The target is the KEOPS complex Pcc1-like subunit from Ignisphaera aggregans: MAIEVPFDYENLCLGVLNAVKPDNITAPSGIEIEMECRNAVLRITVRGFDVGILTIRNTVDDIFMHLLSAYRVLQILTK

The starting design is an 83-residue minibinder: GPSVYDFDFTHRVPIDGLENASDEILARMVAVDPGANAEDDGPPFKSDASRKMLYEALSRKEKEVKDDPEMVAKIKEAKAVLQ

Predicted complex (target, then binder):
Amino acid sequence: MAIEVPFDYENLCLGVLNAVKPDNITAPSGIEIEMECRNAVLRITVRGFDVGILTIRNTVDDIFMHLLSAYRVLQILTK
Amino acid sequence: GPSVYDFDFTHRVPIDGLENASDEILARMVAVDPGANAEDDGPPFKSDASRKMLYEALSRKEKEVKDDPEMVAKIKEAKAVLQ
């Protein structure tokens, strides 16, 4: 599946992406996560292999909490 | 065989909507495969509100597919896990 999060500017999308890169997220074995910015939209692709949908949902929730934290910090630092 | 979940949907969510978006995504995954959560040994739901939202989504889906006994059976199994 894919999740798309639009931002006002490309640099804000890239700043959030760099702050939360997949390496910084503790994903269970069998979860594949890809992230990219295109046209100020953060696109997150998630695939599960031999894992349940509740595990996928909780992994996605962790990603979203990290995105929110990074976004809020970046807004403070850029004001 | 091993299960592979690569759902063919895109979920667009504004940054301000991220706090609760994972439950909306779960509801979409269950809508594609209603029995999937009955076999999942993953962590519990975040809240009663999230569990109730999913139960209501399954109830609506059950009405939509009432003429498909296999799908109805899968949905009832999924709803039992949420109780």
């Amino acid at each position: 599946m894919a999740i798309e999060v639009p931002f006002d500017y490309e640099n804000l999308c890239l700043g959030v992406l760099n702050a939360v890169k997949p390496d910084n997220i503790t994903a269970p074995s069998g979860i594949e996560i890809e992230m990219e910015c295109r046209n100020a939209v953060l696109r997150i692709t998630v695939r599960g292999f031999d894992v349940g949908i509740l595990t996928i949902r909780n992994t996605v929730d962790d990603i979203f909490m990290h995105l929110l934290s990074a976004y809020r910090v970046l807004q403070i630092l850029t004001k | 065989g091993p299960s592979v979940y690569d759902f063919d949907f895109t979920h667009r969510v504004p940054i301000d909507g991220l706090e609760n978006a994972s439950d909306e995504i779960l509801a979409r995954m269950v809508a594609v495969d209603p029995g999937a959560n009955a076999e999942d040994d993953g962590p519990p739901f975040k809240s009663d509100a999230s569990r109730k939202m999913l139960y209501e989504a399954l109830s609506r889906k059950e009405k939509e597919v009432k003429d498909d006994p296999e799908m109805v059976a899968k949905i009832k199994e999924a709803k039992a896990v949420l109780q």

The site combines a strand edge with a helical face. A binder strand pairs with target Ala2 and Glu4, while the loop before it runs past target Arg47 to Asp50. The binder's first helix lies across target Ile53, Arg57, Phe64 and Leu68, and its second helix and the following loop reach target Gly52 to Leu54. All structures and binding outcomes here are computed predictions, with no assay behind them.

We begin with serine 22 to valine and isoleucine 25 to methionine, both in the first helix. Ser22 hydrogen-bonds to target Asp61 and lies against Arg57 and Phe64; Ile25 contacts target Met1, Ile3 and Phe64. The result is a large predicted loss. No reliable pose emerges, so poor fit of either side chain is only a guess.

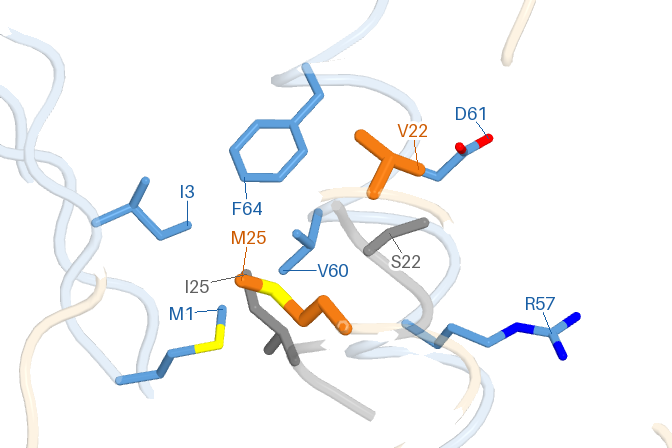
Binder Val22 and Met25 near target Met1, Ile3, Asp61 and Phe64, with old side chains gray, new ones orange and target residues blue. Only one of the repeated predictions is pictured each time, with dashes for its possible hydrogen bonds; the text goes by what most predictions agree on, which may be fewer bonds.

The next candidate combines serine 22 to alanine with asparagine 37 to leucine, where the second helix touches target Ile53. It is predicted to bind more tightly and becomes the working design. Ala22 keeps the serine's neighbors without the hydrogen bond, and Leu37 reaches target Leu54 as well as Ile53. Nonpolar groups plausibly suit both spots, though their contributions cannot be separated.

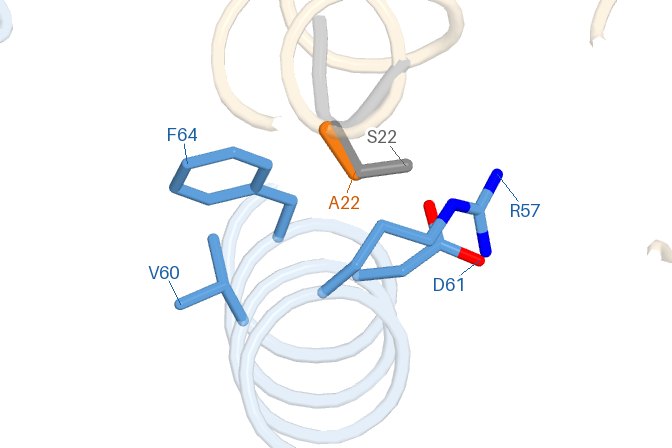
Serine 22 to alanine, beside target Arg57, Asp61 and Phe64.

Proline 14 to aspartate alters a loop residue grazing target Val5 and Pro6, and leucine 18 to glutamate alters a helix residue resting on target Phe64, Leu67 and Leu68. The predicted effect is negative. Neither new residue holds a contact, and binder Ala22 and Ile25 leave target Phe64. A carboxylate is probably unwelcome on this hydrophobic patch.

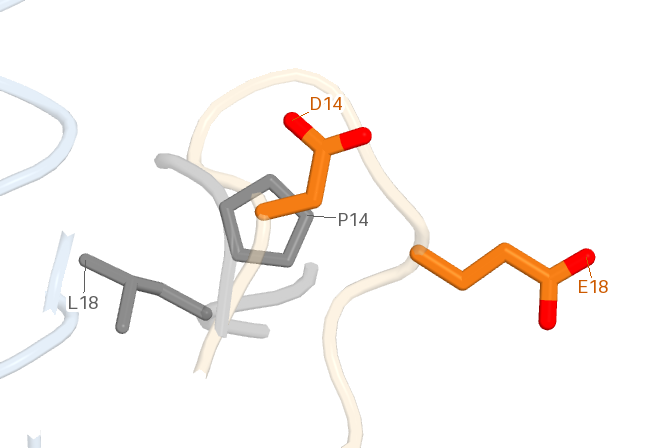
Leucine 18 to glutamate and proline 14 to aspartate, with the old binder laid onto the new pose and no target residue near enough to draw.

Leucine 18 to lysine brings the opposite charge to that patch, along with methionine 29 to glutamine, a helix position contacting target Met1, Ile53 and Ile56. This candidate is predicted to bind far more weakly. Its placement is uncertain, but making both hydrophobic contacts polar is a likely cause.

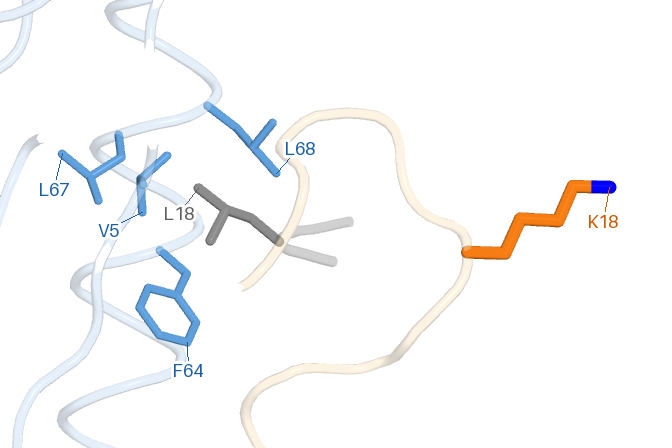
Leucine 18 to lysine, laid onto the earlier pose beside target Phe64, Leu67 and Leu68.

In the binder's strand, arginine 12 to asparagine replaces a salt-bridge partner of target Glu4; alanine 36 to valine enlarges a residue touching target Ile53. The pair gives a predicted loss. Val36 still meets Ile53, while Asn12 only brushes Glu4, suggesting that the charge pair is useful.

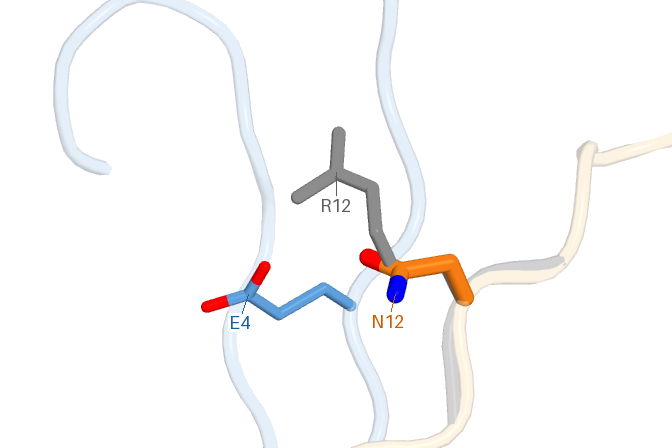
Arginine 12 to asparagine, next to target Glu4.

Next come phenylalanine 9 to asparagine and leucine 26 to isoleucine. Phe9, in the strand, covers target Met1 and pairs with Ala2; Leu26, in the first helix, contacts target Ile53, Leu54 and Arg57. Predicted binding is much worse. Asn9 scarcely reaches the target, Ile26 loses Leu54, and the binder's opening loop releases target Phe49 and Asp50. Weaker strand anchoring or altered helix packing could be responsible.

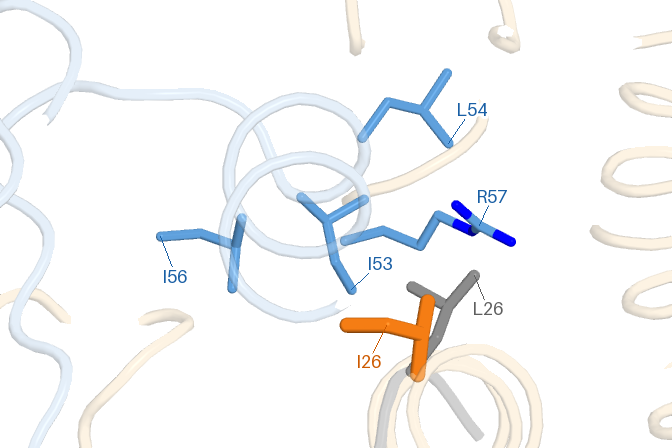
Leucine 26 to isoleucine, among target Ile53, Leu54 and Arg57.

Aspartate 40 to glutamate lengthens a loop residue that lies on target Gly52 and Leu54 and hydrogen-bonds to the backbone of Ile53 and Leu54. It comes with lysine 63 to glutamate, away from the interface. Predicted binding is essentially unchanged, and the working design stands. Glu40 adds packing against Ile53 but drops the bond to Leu54, possibly an even trade.

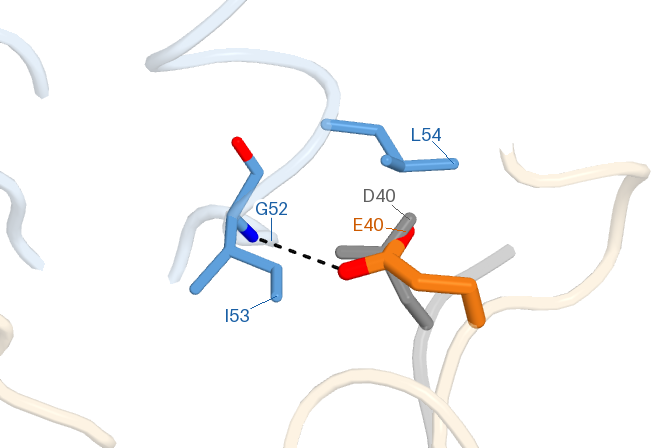
Aspartate 40 to glutamate, at target Gly52, Ile53 and Leu54.

Leucine 18 to asparagine revisits the target's Phe64 patch, together with proline 43 to leucine, in a loop skimming target Leu54, Thr55 and Asn58. The candidate is predicted to bind worse. Leu43 settles against Leu54, but Asn18 makes no lasting contact. Even an uncharged polar group seems a poor substitute for Leu18.

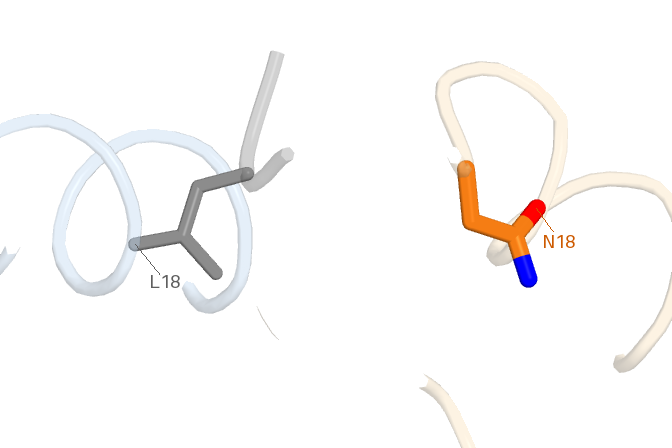
Leucine 18 to asparagine, with the old binder laid onto the new pose and no target residue within drawing range.

Isoleucine 25 to phenylalanine puts a ring where the binder meets target Met1, Ile3 and Phe64. Lysine 46 to glutamate reverses a loop charge that pairs with target Asp61 but sits near Arg57. A large predicted loss follows. Phe25 keeps Met1 and trades its other partners for target Val60, while Glu46 disengages. The ring may be too bulky, and the lost salt bridge may add to the cost.

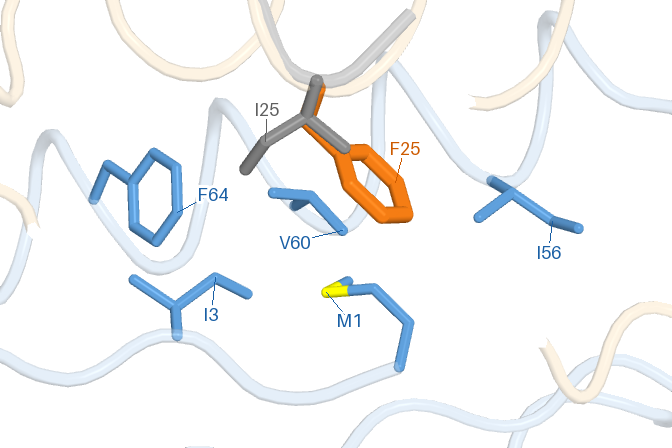
Isoleucine 25 to phenylalanine, among target Met1, Ile3, Val60 and Phe64.

Phenylalanine 9 to alanine and leucine 18 to alanine trim the side chains covering target Met1 and the Phe64 patch, respectively. The predicted effect is strongly negative. Ala9 keeps its strand pairing but loses Met1, Ala18 loses target Leu67, and the opening loop's backbone bonds to target Gly48 and Asp50 disappear. Hydrophobic bulk appears to matter at one or both positions.

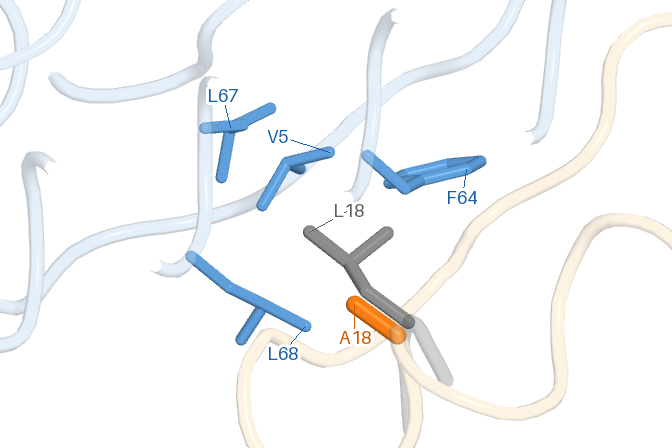
Leucine 18 to alanine, facing target Phe64, Leu67 and Leu68.

Aspartate 40 to glutamate returns at target Gly52 to Leu54, now with valine 81 to lysine, a fourth-helix position off the interface. This is a predicted gain, and both mutations enter the working design. Glu40 packs against Ile53 while keeping its bonds to the Ile53 and Leu54 backbone. Binder Pro44 takes over from Leu37 on target Leu54 and adds a backbone hydrogen bond to Arg57. Lys81 stays clear of the target, and since Glu40 was in a neutral pair earlier, neither mutation can take sole credit.

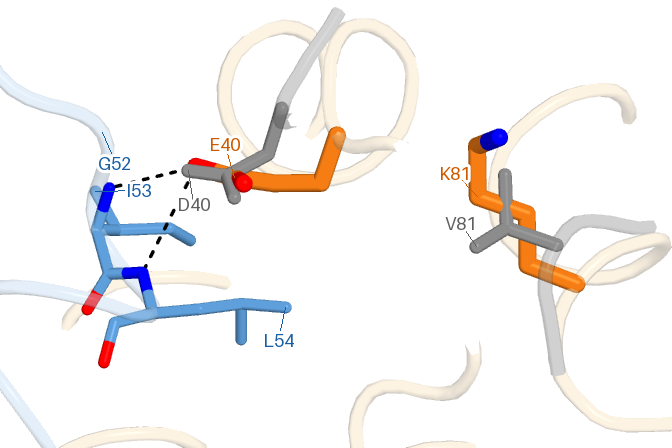
Aspartate 40 to glutamate and valine 81 to lysine, with target Gly52, Ile53 and Leu54.

Phenylalanine 7 to tyrosine changes a loop residue that contacts target Ile53 and bonds to the Met1 backbone. Isoleucine 25 to valine shortens the side chain against target Met1, Ile3 and Phe64. The candidate is predicted to bind more weakly. Tyr7 loses Ile53, Val25 loses Met1, and binder Asp6 gives up its salt bridge to target Arg47. Both positions may be sensitive to small changes in shape.

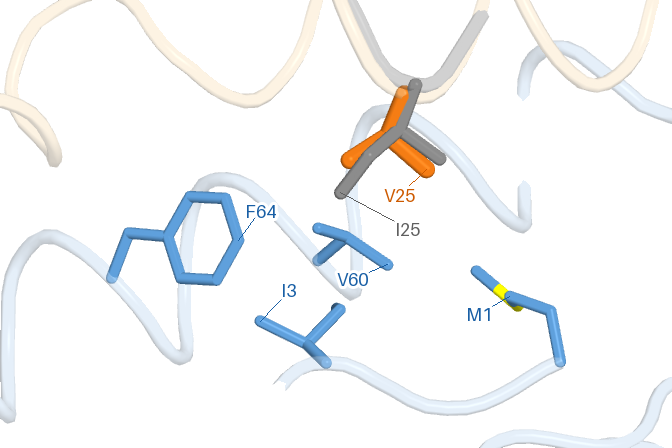
Isoleucine 25 to valine, beside target Met1, Ile3 and Phe64.

Isoleucine 25 to valine is then paired with arginine 28 to glutamate, a helix residue with no stable target contact. Here too there is a predicted loss. This time Val25 keeps target Met1 and Phe64 but misses Ile3. Valine seems too short to span the pocket, although the charge reversal could also contribute.

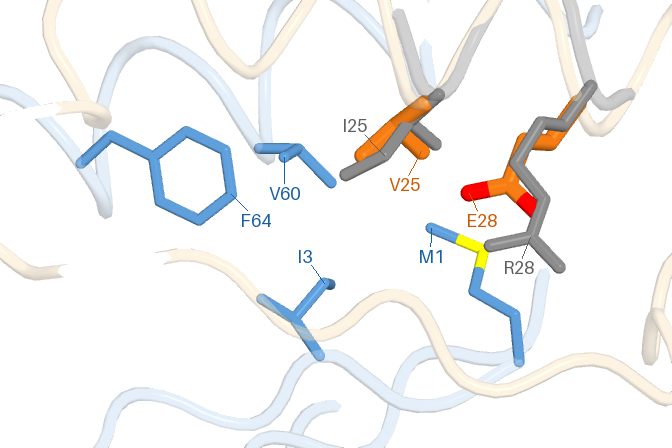
Isoleucine 25 to valine and arginine 28 to glutamate, with target Met1, Ile3 and Phe64.

In the opening loop, the mutations are tyrosine 5 to phenylalanine and aspartate 6 to glutamate. Tyr5 bonds to the backbone of target Gly48 and contacts Val51, Gly52, Ile53 and Ile56; Asp6 engages target Arg47 and the Met1 backbone. The predicted effect is negative. Phe5 only grazes Gly48 and Glu6 holds nothing, so this loop probably depends on precise geometry.

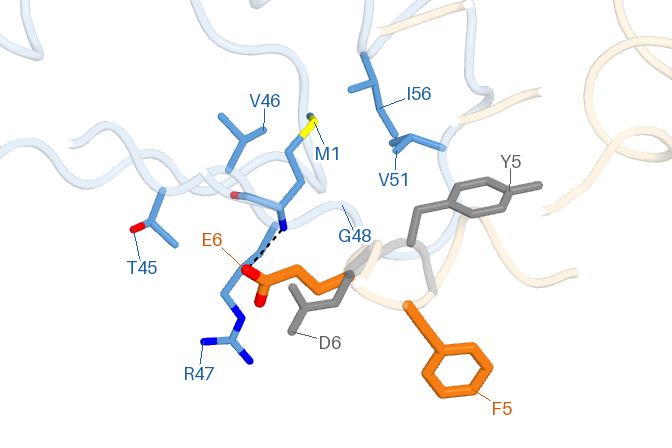
Tyrosine 5 to phenylalanine and aspartate 6 to glutamate, near target Met1, Arg47, Gly48 and Val51.

Arginine 12 to phenylalanine replaces the partner of target Glu4, while glutamate 40 to aspartate restores the shorter acid at target Gly52 to Leu54. Together they are predicted to bind worse. Phe12 touches Glu4 without a salt bridge. Asp40 keeps its hydrogen bonds but loses packing on Ile53, and binder Pro44 withdraws. Either mutation could explain the result.

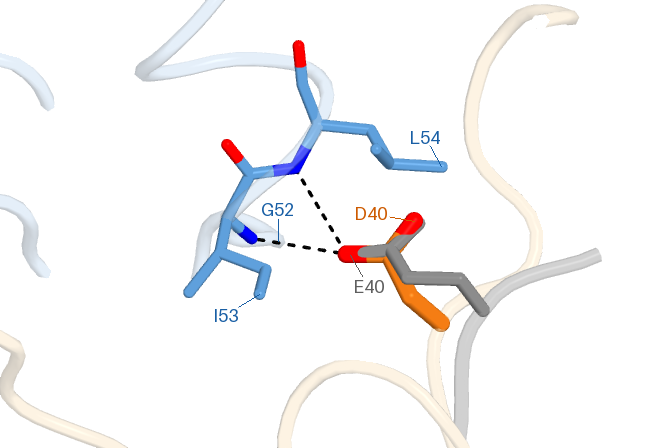
Glutamate 40 to aspartate, at target Gly52, Ile53 and Leu54.

Serine 3 to tyrosine affects a loop residue hydrogen-bonded to target Asp50, and phenylalanine 7 to methionine removes the ring against target Ile53. This brings a predicted loss. Both keep their backbone pairing, but the additional bond to Asp50 goes and Met7 misses Ile53, which likely loosens the loop.

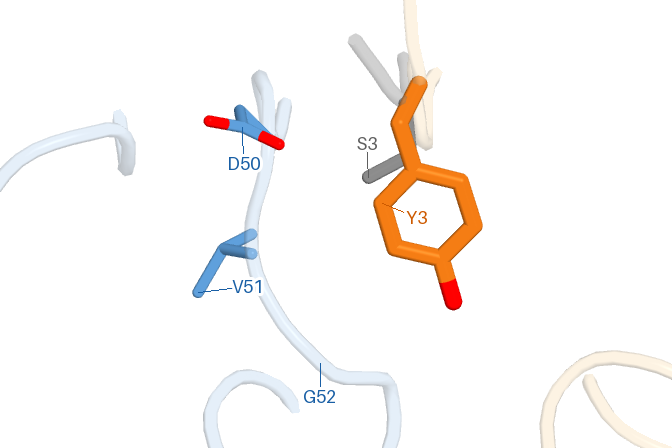
Serine 3 to tyrosine, beside target Asp50, Val51 and Gly52.

Glutamate 40 to arginine reverses the charge at the backbone of target Ile53 and Leu54. With it comes lysine 46 to phenylalanine, at a position now only skirting target Asn58 and Asp61. Weaker binding is predicted. Both new residues lie on Leu54, but the hydrogen bonds from position 40 vanish. Backbone amides at the start of a helix generally favor an acceptor, which arginine's side chain lacks.

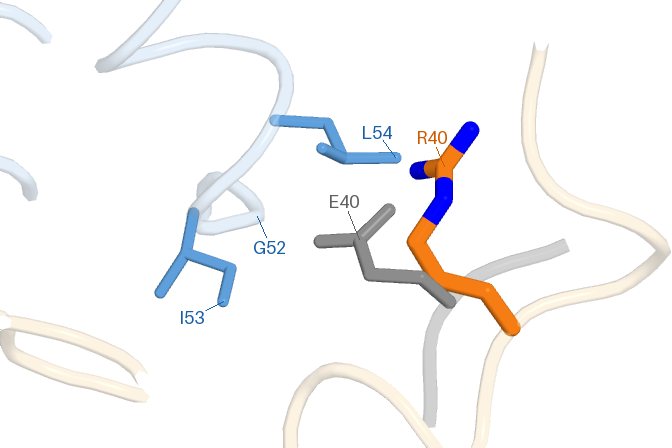
Glutamate 40 to arginine, facing target Gly52, Ile53 and Leu54.

Glutamate 40 to glutamine neutralizes that same contact, and glutamate 19 to arginine alters the first helix's salt bridge to target Arg72. The predicted effect is negative. Gln40 touches target Gly52 and Leu54 without hydrogen bonding, and Arg19 sits near a like charge. Electrostatics plausibly work against both.

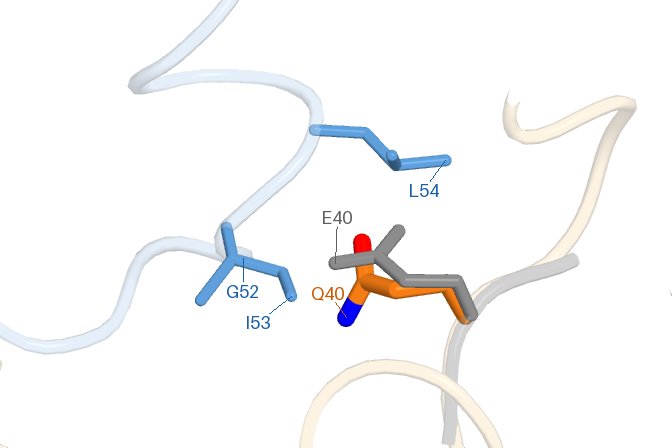
Glutamate 40 to glutamine, by target Gly52, Ile53 and Leu54.

Proline 2 to asparagine changes a loop residue brushing target Asp50, and histidine 11 to glutamine changes a strand residue paired with target Ala2 and Glu4. The candidate is predicted to bind worse. Those contacts survive, and although binder Met29 leaves target Ile53, the interface offers no clear explanation.

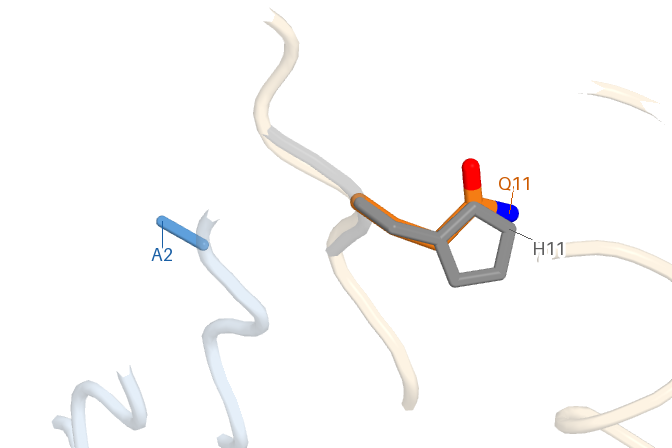
Histidine 11 to glutamine, next to target Ala2.

The best design overall carries serine 22 to alanine, asparagine 37 to leucine, aspartate 40 to glutamate and valine 81 to lysine. It is predicted to bind far better than the start, with a confidently modelled interface.

Its sequence is: GPSVYDFDFTHRVPIDGLENAADEILARMVAVDPGALAEEDGPPFKSDASRKMLYEALSRKEKEVKDDPEMVAKIKEAKAKLQ

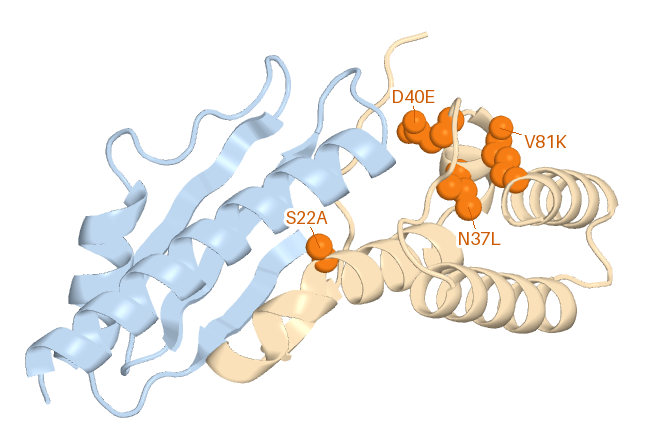
The final complex, with the target pale blue, the binder pale orange and side chains that differ from the start as orange spheres.

For this target, the predictions favor a paired strand beside closely fitted hydrophobic side chains, bearing in mind that every mutation was tried with a partner. On the binder, that means leucine at 18 for the target's Phe64 patch, isoleucine at 25, a small alanine at 22, and phenylalanine at 9 over target Met1. Binder Phe7, Leu26, Met29 and Leu37 supply a nonpolar surround for target Ile53, and Ser3, Tyr5 and Asp6 hold the neighboring loop.

The favored charges are a carboxylate at binder position 40 for the target's Ile53 and Leu54 backbone, with glutamate in the best design, plus Arg12 opposite target Glu4 and Glu19 opposite target Arg72. The predictions argue against polar or shortened side chains at binder positions 9 and 18, reshaping position 25, removing the acid at 40, and even conservative substitutions in the opening loop.